# Antibody variants against an immunity protein 63 domain-containing protein

The target was an immunity protein 63 domain-containing protein from Bacteroidota.

Target sequence: MDNNEKIYSFLKSNGFELIEKDTSAFFGDYYDTFSNGFFQLRFSSSKSFETVDIRSNQPNESWYDLALVKALLYDEKNLNNVTFIEEHRSFLQKKLTNIAELFSDVDYPATKKRLEELGNERAEQMFPGMRK

Starting antibody Fv, with heavy (HC) and light (LC) chains each numbered sequentially: VH: EVQLVESGGGLVQPGGSLRLSCAASGFISDKSLFHWVRQAPGKGLEWVASILLSSGSTSYADSVKGRFTISADTSKNTAYLQMNSLRAEDTAVYYCARTDFYFANYRPIFSENDYWGQGTLVTVSS VL: DIQMTQSPSSLSASVGDRVTITCRASQSINYYLAWYQQKPGKAPKLLIYSYSNLASGVPSRFSGSRSGTDFTLTISSLQPEDFATYYCQQYGSGFTFGQGTKVEIK

Predicted starting complex, target first:
């Protein structure tokens, strides 16, 4: 049973539509992309690693690990904490409205700056306990 | 093919110092993490220290903090372990290892490549 | 630091047996787990990275799986060259090896 069935139904009930499904599955990999017109969520598996990425619908925007949005909203200090797919699903179910505010046209420029700062800090923390 | 060769092991008295080297042949990406891992006679593997080549960031096992220093000279394709205030419990074969990785969407992804040297013996005995 | 509790510490098995070795992480490490094989007098050899991906050149009789913080290495049909010591290593929060599992011929 695909564990994404419940989260997919939840997203559809909240105005998301499936806009892309990978039909060229190499090595059993997949990804499904949902959009609500303002941002996209991409569920993917690569070499058995399941994860969720998020991207603004604005042109030429980059994908971010959804875990960085979670870190932003919960003020998480250890940015390299492991986030399982089940945690991504739970986060989406609990915080979809807050995520939507962060990706609104008004707030997204600030959100983007914050996510890039967190992403750079995550790279500095890539292995907890490492320091310059 | 990449090879790692450790050197600098030997017999040393407690309280002494020793510097280990890990010379790599072949290309080394700045997206590499070098490790020192040791194994006491008849015992399991113990991680000692790591250095991330891109930033120079380091990490140490609690058992060696303040006594050991990991470093790297990328122009020489060489990592080092400076070991000071050596103790009998530091007696082990010391391996150098390398792990490559890259980032996608700010997520670290480790490559399937992992390289180990053959080890160099350090004996700390009075 | 994250502790890796590896079990069993040793086992005896015959050629052709299915062998299962487990590691439990003291906290979440996502998929950042590796399995290594080590033969006497040799450096460890990477078998599995990211808990389930076979390293280059590793035979398909080796497999890895995860359930939460419990990780399993399985050898589906033990071969003579598989008698060795196996270690798990987490790399999600620092670096930590399990104690090792010695697989001996019965």
């Amino acid at each position: 049973m695909d564990n994404n069935e419940k989260i997919y139904s939840f997203l559809k009930s909240n105005g998301f539509e499936l806009i892309e499904k990978d039909t060229s599955a190499f090595f059993g990999d997949y990804y499904d992309t949902f959009s609500n017109g303002f941002f996209q969520l991409r569920f993917s598996s690569s070499k058995s690693f399941e994860t969720v990425d998020i991207r603004s619908n604005q042109p030429n925007e980059s994908w971010y690990d959804l875990a960085l949005v979670k870190a932003l909203l919960y003020d998480e200090k250890n940015l390299n904490n492991v986030t399982f797919i089940e945690e991504h699903r739970s986060f989406l179910q609990k915080k979809l409205t807050n995520i939507a505010e962060l990706f609104s046209d008004v707030d997204y420029p600030a959100t983007k700056k914050r996510l890039e700062e967190l992403g750079n800090e995550r790279a500095e923390q890539m292995f907890p306990g490492m320091r310059k | 093919e990449v090879q790692l060769v450790e050197s600098g092991g030997g017999l040393v008295q407690p309280g002494g110092s020793l510097r280990l080297s890990c010379a790599a042949s072949g290309f080394i990406s700045d997206k590499s993490l070098f490790h020192w891992v040791r194994q006491a006679p008849g015992k399991g593997l113990e991680w000692v220290a790591s250095i991330l080549l891109s930033s120079g960031s380091t990490s140490y096992a609690d058992s060696v903090k303040g006594r050991f220093t990991i470093s790297a000279d990328t122009s020489k394709n060489t990592a080092y372990l400076q070991m000071n205030s050596l103790r009998a419990e530091d007696t082990a074969v010391y391996y150098c290892a390398r792990t490559d990785f890259y980032f996608a969407n700010y997520r670290p992804i480790f490559s399937e490549n992992d390289y180990w040297g053959q080890g160099t013996l350090v004996t700390v005995s009075s | 630091d994250i502790q890796m509790t590896q079990s069993p510490s040793s086992l005896s098995a015959s050629v052709g047996d299915r062998v299962t070795i487990t590691c439990r992480a003291s906290q979440s490490i996502n998929y950042y787990l590796a399995w290594y094989q080590q033969k006497p007098g040799k450096a460890p050899k990477l078998l599995i990275y990211s808990y389930s991906n076979l390293a280059s050149g590793v035979p398909s009789r080796f497999s890895g799986s995860r359930s939460g913080t419990d990780f399993t290495l399985t050898i589906s049909s033990l071969q003579p060259e598989d008698f060795a010591t196996y270690y798990c290593q987490q790399y999600g929060s620092g670096f930590t090896f399990g104690q090792g599992t010695k697989v001996e011929i019965k």

Every structure and binding outcome here was computed, and none was measured.

## 1. HC P108→I

We began in CDR-H3 with HC P108→I, which was predicted to boost binding greatly over the starting design. The proline had rested against target M126. Isoleucine kept that contact and also reached R122 and A123 in the same helix, and M130 in the loop beyond. Its branched hydrocarbon side chain probably filled this greasy surface better than the compact ring had.

The surroundings shifted too: HC S50 and S59 settled against target F127, while HC T58 gave up a backbone hydrogen bond with target R131. This variant became the working design.

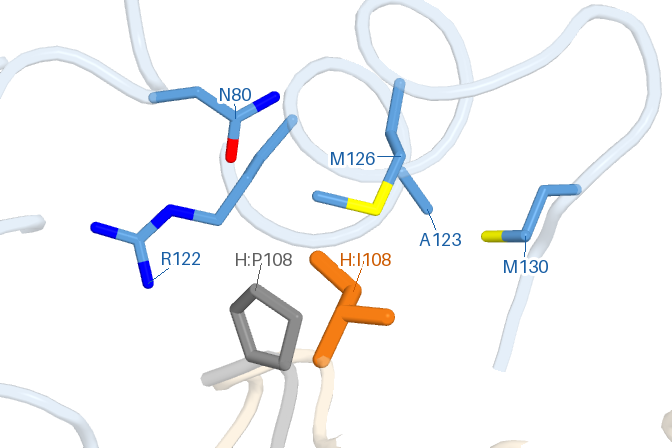
HC P108→I near target R122, A123, M126 and M130, with the old side chain gray, the new one orange and target residues blue. In every panel, a dashed line is a polar contact in that particular model; the text goes by what most predictions agree on, which may be fewer bonds.

## 2. HC Y106→W and LC Y91→L

This variant paired HC Y106→W in CDR-H3 with LC Y91→L in CDR-L3, and predicted binding was stronger. Like the tyrosine, W106 lay against target Y64, E116, G119 and K132 and hydrogen-bonded through its backbone to R122, although it lost contact with L68 in this model. LC position 91 only grazed target M126, before and after.

The broader indole ring may have covered its patch better, but the contacts did not show why the pair helped, and neither mutation could take the credit alone. Both were carried into the working design.

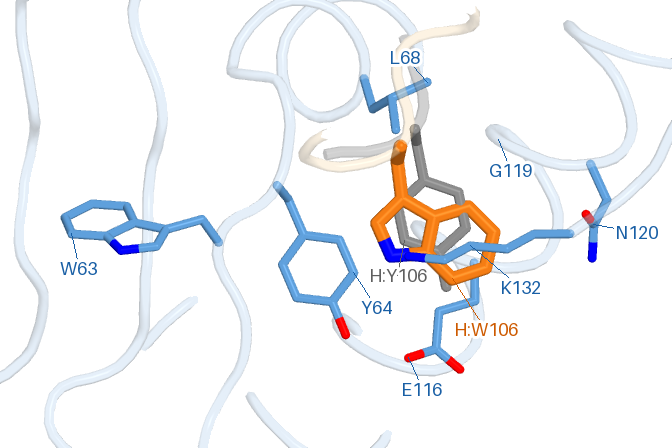
HC Y106→W among target Y64, L68, E116, G119 and K132.

## 3. LC Y51→L

In CDR-L2, LC Y51→L was predicted to be neutral. The tyrosine had only brushed target S48, F49 and F84, and leucine made no lasting contact. Elsewhere, a hydrogen bond from LC S28 to the backbone of target V82 disappeared, and one formed between the LC G92 backbone and target N80. The ring apparently contributed little at this edge of the interface. The working design kept Y51.

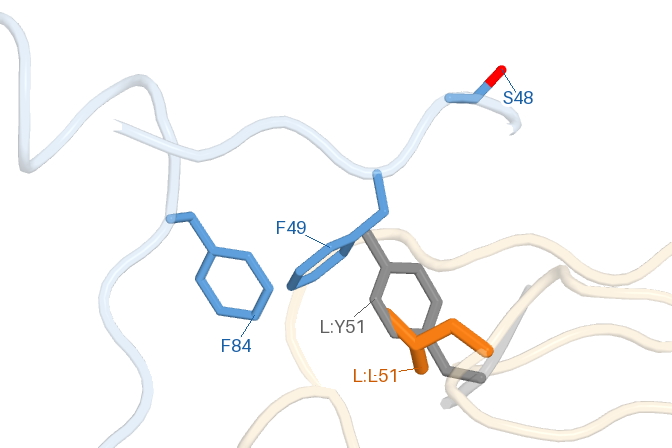
LC Y51→L beside target S48, F49 and F84.

## 4. HC S50→Y and HC F101→M

Next came HC S50→Y in CDR-H2 together with HC F101→M in CDR-H3, and the predicted effect was strongly negative. At the mutated positions, little looked amiss. Y50 still touched target F127, and M101 kept the contact with M130 while adding F127.

But look at the neighbors: HC S59 left target F127 and HC I108 left M130, while HC S55 and F103 made new contacts along that loop. A bulky tyrosine may have crowded the site, or flexible methionine may have supported it less well than a flat ring. We could not separate the two, and neither mutation was kept.

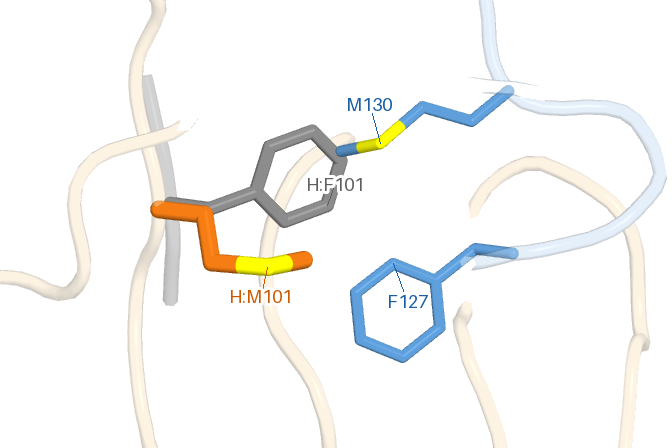
HC F101→M near target F127 and M130.

## 5. LC Y32→P

With LC Y32→P in CDR-L1, predicted binding was essentially unchanged. The tyrosine had leaned on target M126, whereas proline met V82. LC Y31 moved from target F49 to N80, and HC E112 gained a salt bridge with target K47. These exchanges may have roughly canceled out, so the working design retained Y32.

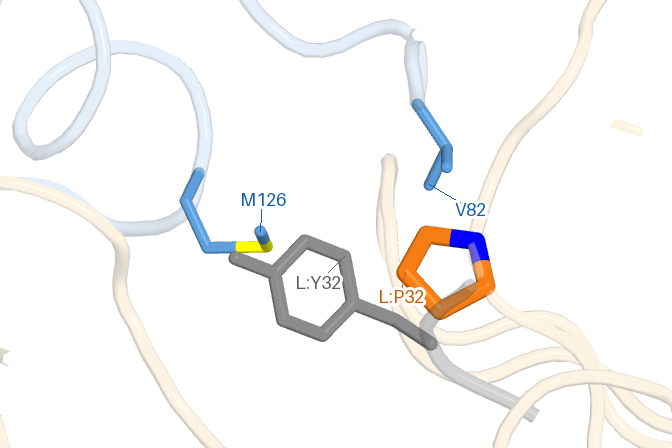
LC Y32→P with target V82 and M126.

## 6. LC Y49→F

The framework mutation LC Y49→F had a negligible predicted effect. It removed only a hydroxyl group, from a residue that had been just within reach of target K47. Phenylalanine had no persistent target contact, suggesting that little had depended on that hydroxyl. Y49 stayed.

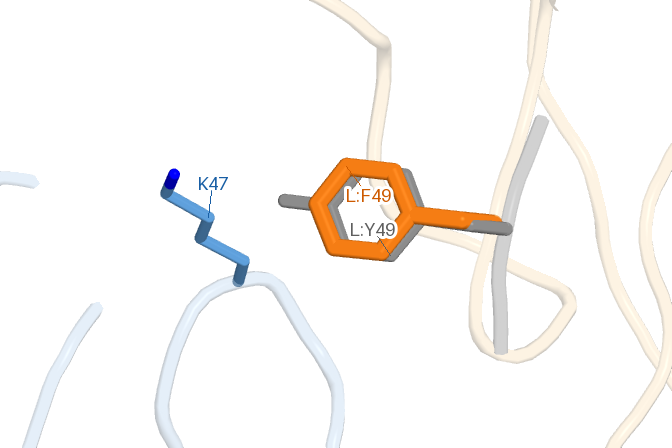
LC Y49→F near target K47.

## 7. LC F95→W

LC F95→W, in CDR-L3, was predicted to weaken binding sharply. Phenylalanine had sat against target F127, ring meeting ring, but tryptophan found no stable contact. HC S50 and S59 also lost F127, and HC S57 lost target P128. HC F110 picked up F127 and HC R107 gained a hydrogen bond to target T51, evidently without making up the difference.

The likely lesson was one of size: both chains cradled F127, and a larger ring seems to have disturbed the fit. We stayed with F95.

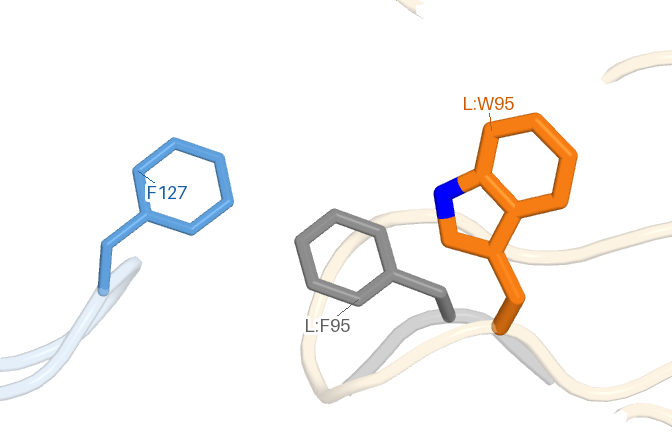
LC F95→W beside target F127.

## 8. HC S57→G and HC W106→Y

Combining HC S57→G in CDR-H2 with the reversion HC W106→Y was predicted to diminish binding substantially. Serine had touched target P128 and hydrogen-bonded to its backbone. Glycine, lacking a side chain, did neither and only skimmed M130. Y106 held on to target Y64, G119 and R122 and gained L68, but no longer reached E116 or K132. HC S50 and S59 again came away from target F127.

Either the missing hydroxyl or the smaller ring could have been responsible, or both. The working design kept S57 and W106.

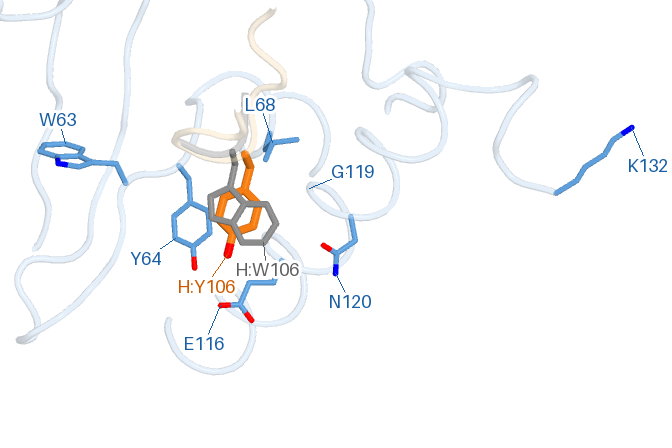
HC W106→Y among target Y64, L68, E116, G119 and K132.

## 9. LC G94→Q

For LC G94→Q in CDR-L3, the prediction was neutral. Glycine had been at the very fringe of target M126, and glutamine found no regular partner. The LC S28 hydrogen bond to target V82 dropped out again, at no apparent cost. The added polar side chain seemed to have nothing to engage, and it was not adopted.

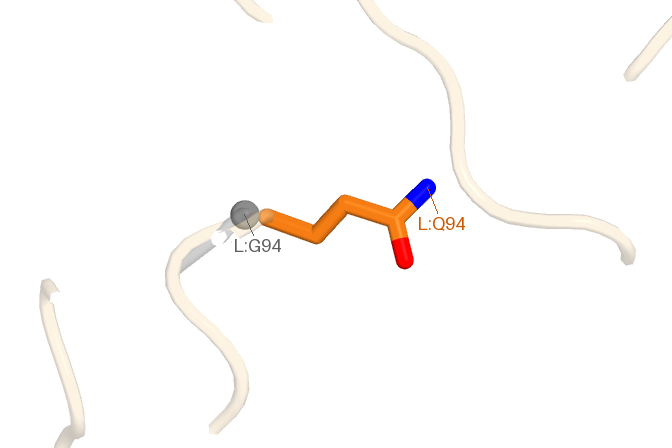
LC G94→Q, with no target residue close enough to be drawn.

## 10. LC N30→G

Back in CDR-L1, LC N30→G was predicted to strengthen binding. Asparagine had pressed against target V82, while glycine made only glancing contact with V82 and F84. The LC S28 hydrogen bond to V82 was lost, but LC Y31 and Y32 both closed in on that valine.

Why would removing a side chain help? Plausibly, glycine gave the loop room and flexibility, letting aromatic rings replace a polar amide against a hydrophobic residue. G30 joined the working design.

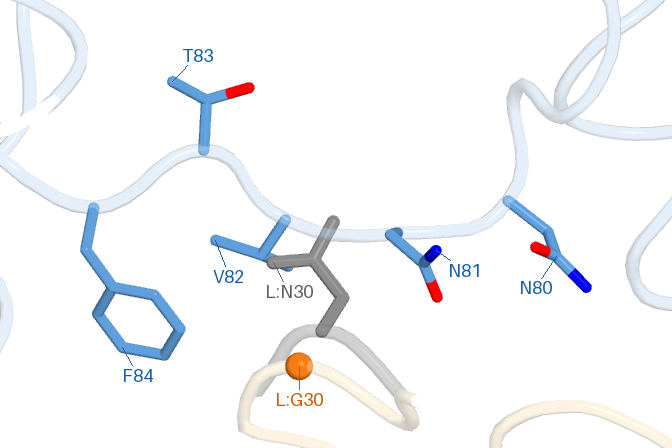
LC N30→G beside the target stretch from N80 to F84, including V82.

## 11. HC N105→I

The CDR-H3 mutation HC N105→I was predicted to be highly deleterious. Asparagine had made a hydrogen bond to target D53 and a backbone-to-backbone one with D65. Isoleucine still touched D53 and W63, and added Y64, but both bonds were gone. Farther off, CDR-H2 lost contacts with target F127, P128 and G129, although the LC gained some polar interactions.

A hydrocarbon cannot hydrogen-bond to an aspartate, so this site probably needed the amide to anchor the loop. N105 remained.

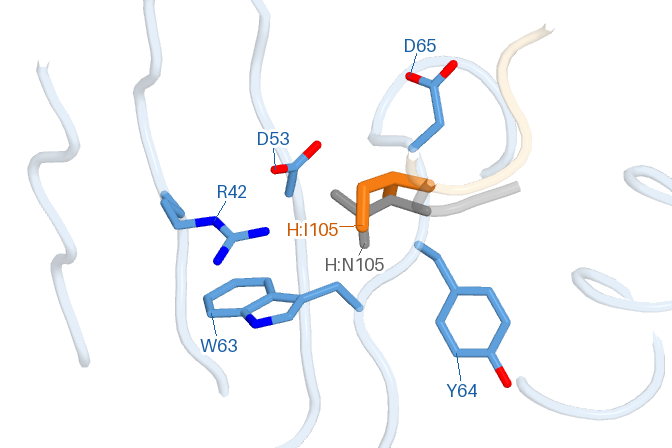
HC N105→I near target D53, W63, Y64 and D65.

## 12. HC I108→Y

With HC I108→Y, predicted binding was far weaker. Isoleucine had nestled among target A123, M126 and M130. The tyrosine variant could not be placed on the target with confidence, so we had no new contacts to interpret. One reasonable guess was that a space underfilled by proline and suited to isoleucine could not take a long ring with a polar tip. The working design kept I108.

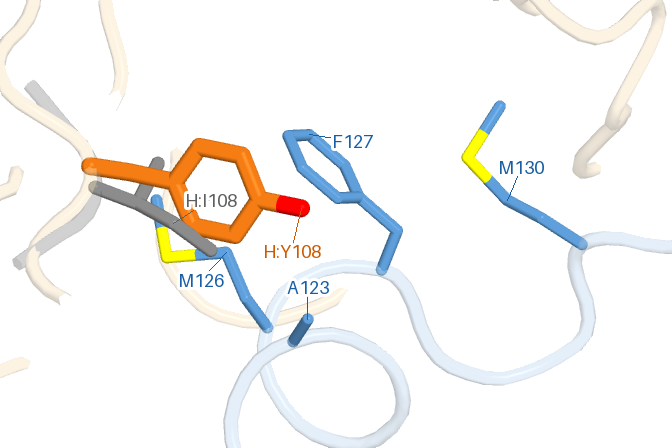
HC I108→Y with target A123, M126, F127 and M130.

## 13. LC S52→T

LC S52→T in CDR-L2 left predicted binding about where it was. Serine had hydrogen-bonded to target S48, whereas threonine lost that bond and merely brushed K47. A bond at the rim, where water can readily substitute, was presumably worth little. S52 was retained.

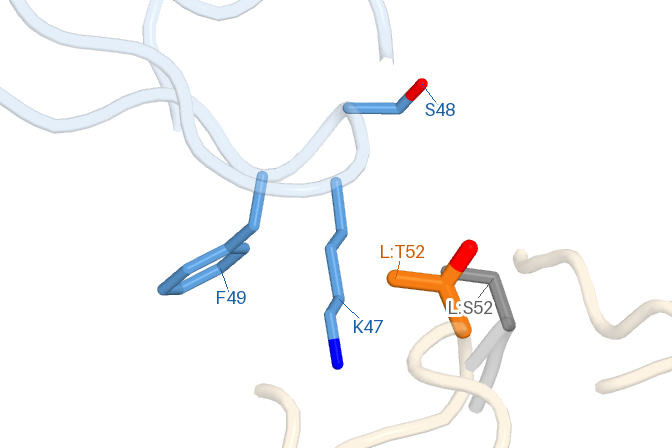
LC S52→T near target K47, S48 and F49.

## 14. HC W106→E

For HC W106→E, the predicted effect was large and negative. In the current working design, tryptophan spanned target Y64, L68, E116, G119 and K132. Glutamate kept Y64, L68, K132 and the backbone hydrogen bond to R122, and even formed a salt bridge with K132. However, it lost E116 and G119.

That charge pair probably could not replace a broad ring lying on the helix, particularly with acidic E116 nearby. We kept W106.

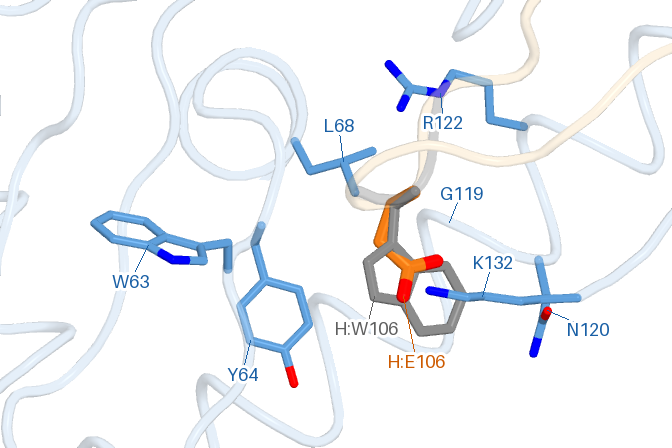
HC W106→E among target Y64, L68, G119, R122 and K132.

## What this target wants

The best design carried HC P108→I, HC Y106→W, LC Y91→L and LC N30→G. Its modelled interface was confident, and its predicted binding was much stronger than that of the starting design.

Final sequence: VH: EVQLVESGGGLVQPGGSLRLSCAASGFISDKSLFHWVRQAPGKGLEWVASILLSSGSTSYADSVKGRFTISADTSKNTAYLQMNSLRAEDTAVYYCARTDFYFANWRIIFSENDYWGQGTLVTVSS VL: DIQMTQSPSSLSASVGDRVTITCRASQSIGYYLAWYQQKPGKAPKLLIYSYSNLASGVPSRFSGSRSGTDFTLTISSLQPEDFATYYCQQLGSGFTFGQGTKVEIK

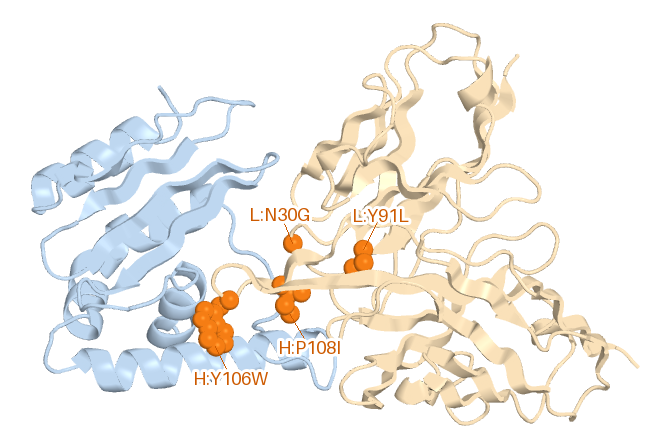
The whole final complex, with the target pale blue, the antibody pale orange and side chains that differ from the start as orange spheres.

The predictions favored an interface built around CDR-H3. They preferred a medium-sized, branched hydrophobic residue at HC 108, against target A123, M126 and M130, and a broad aromatic at HC 106, over Y64 and the helix around G119. The acidic patch of target D53 and D65 called for polar partners: HC N105 for hydrogen bonds and HC R107, never mutated, for salt bridges.

Around target F127 and P128, the models favored keeping LC F95 and, less certainly because they were changed only in pairs, HC S50, S57 and F101. Near target V82, they favored glycine at LC 30, while mutations at LC 32, 49, 51, 52 and 94 made little difference.

The changes to avoid, by these predictions, were extra bulk at HC 108 or LC 95, a hydrocarbon in place of the amide at HC 105, and an acidic side chain in place of the ring at HC 106.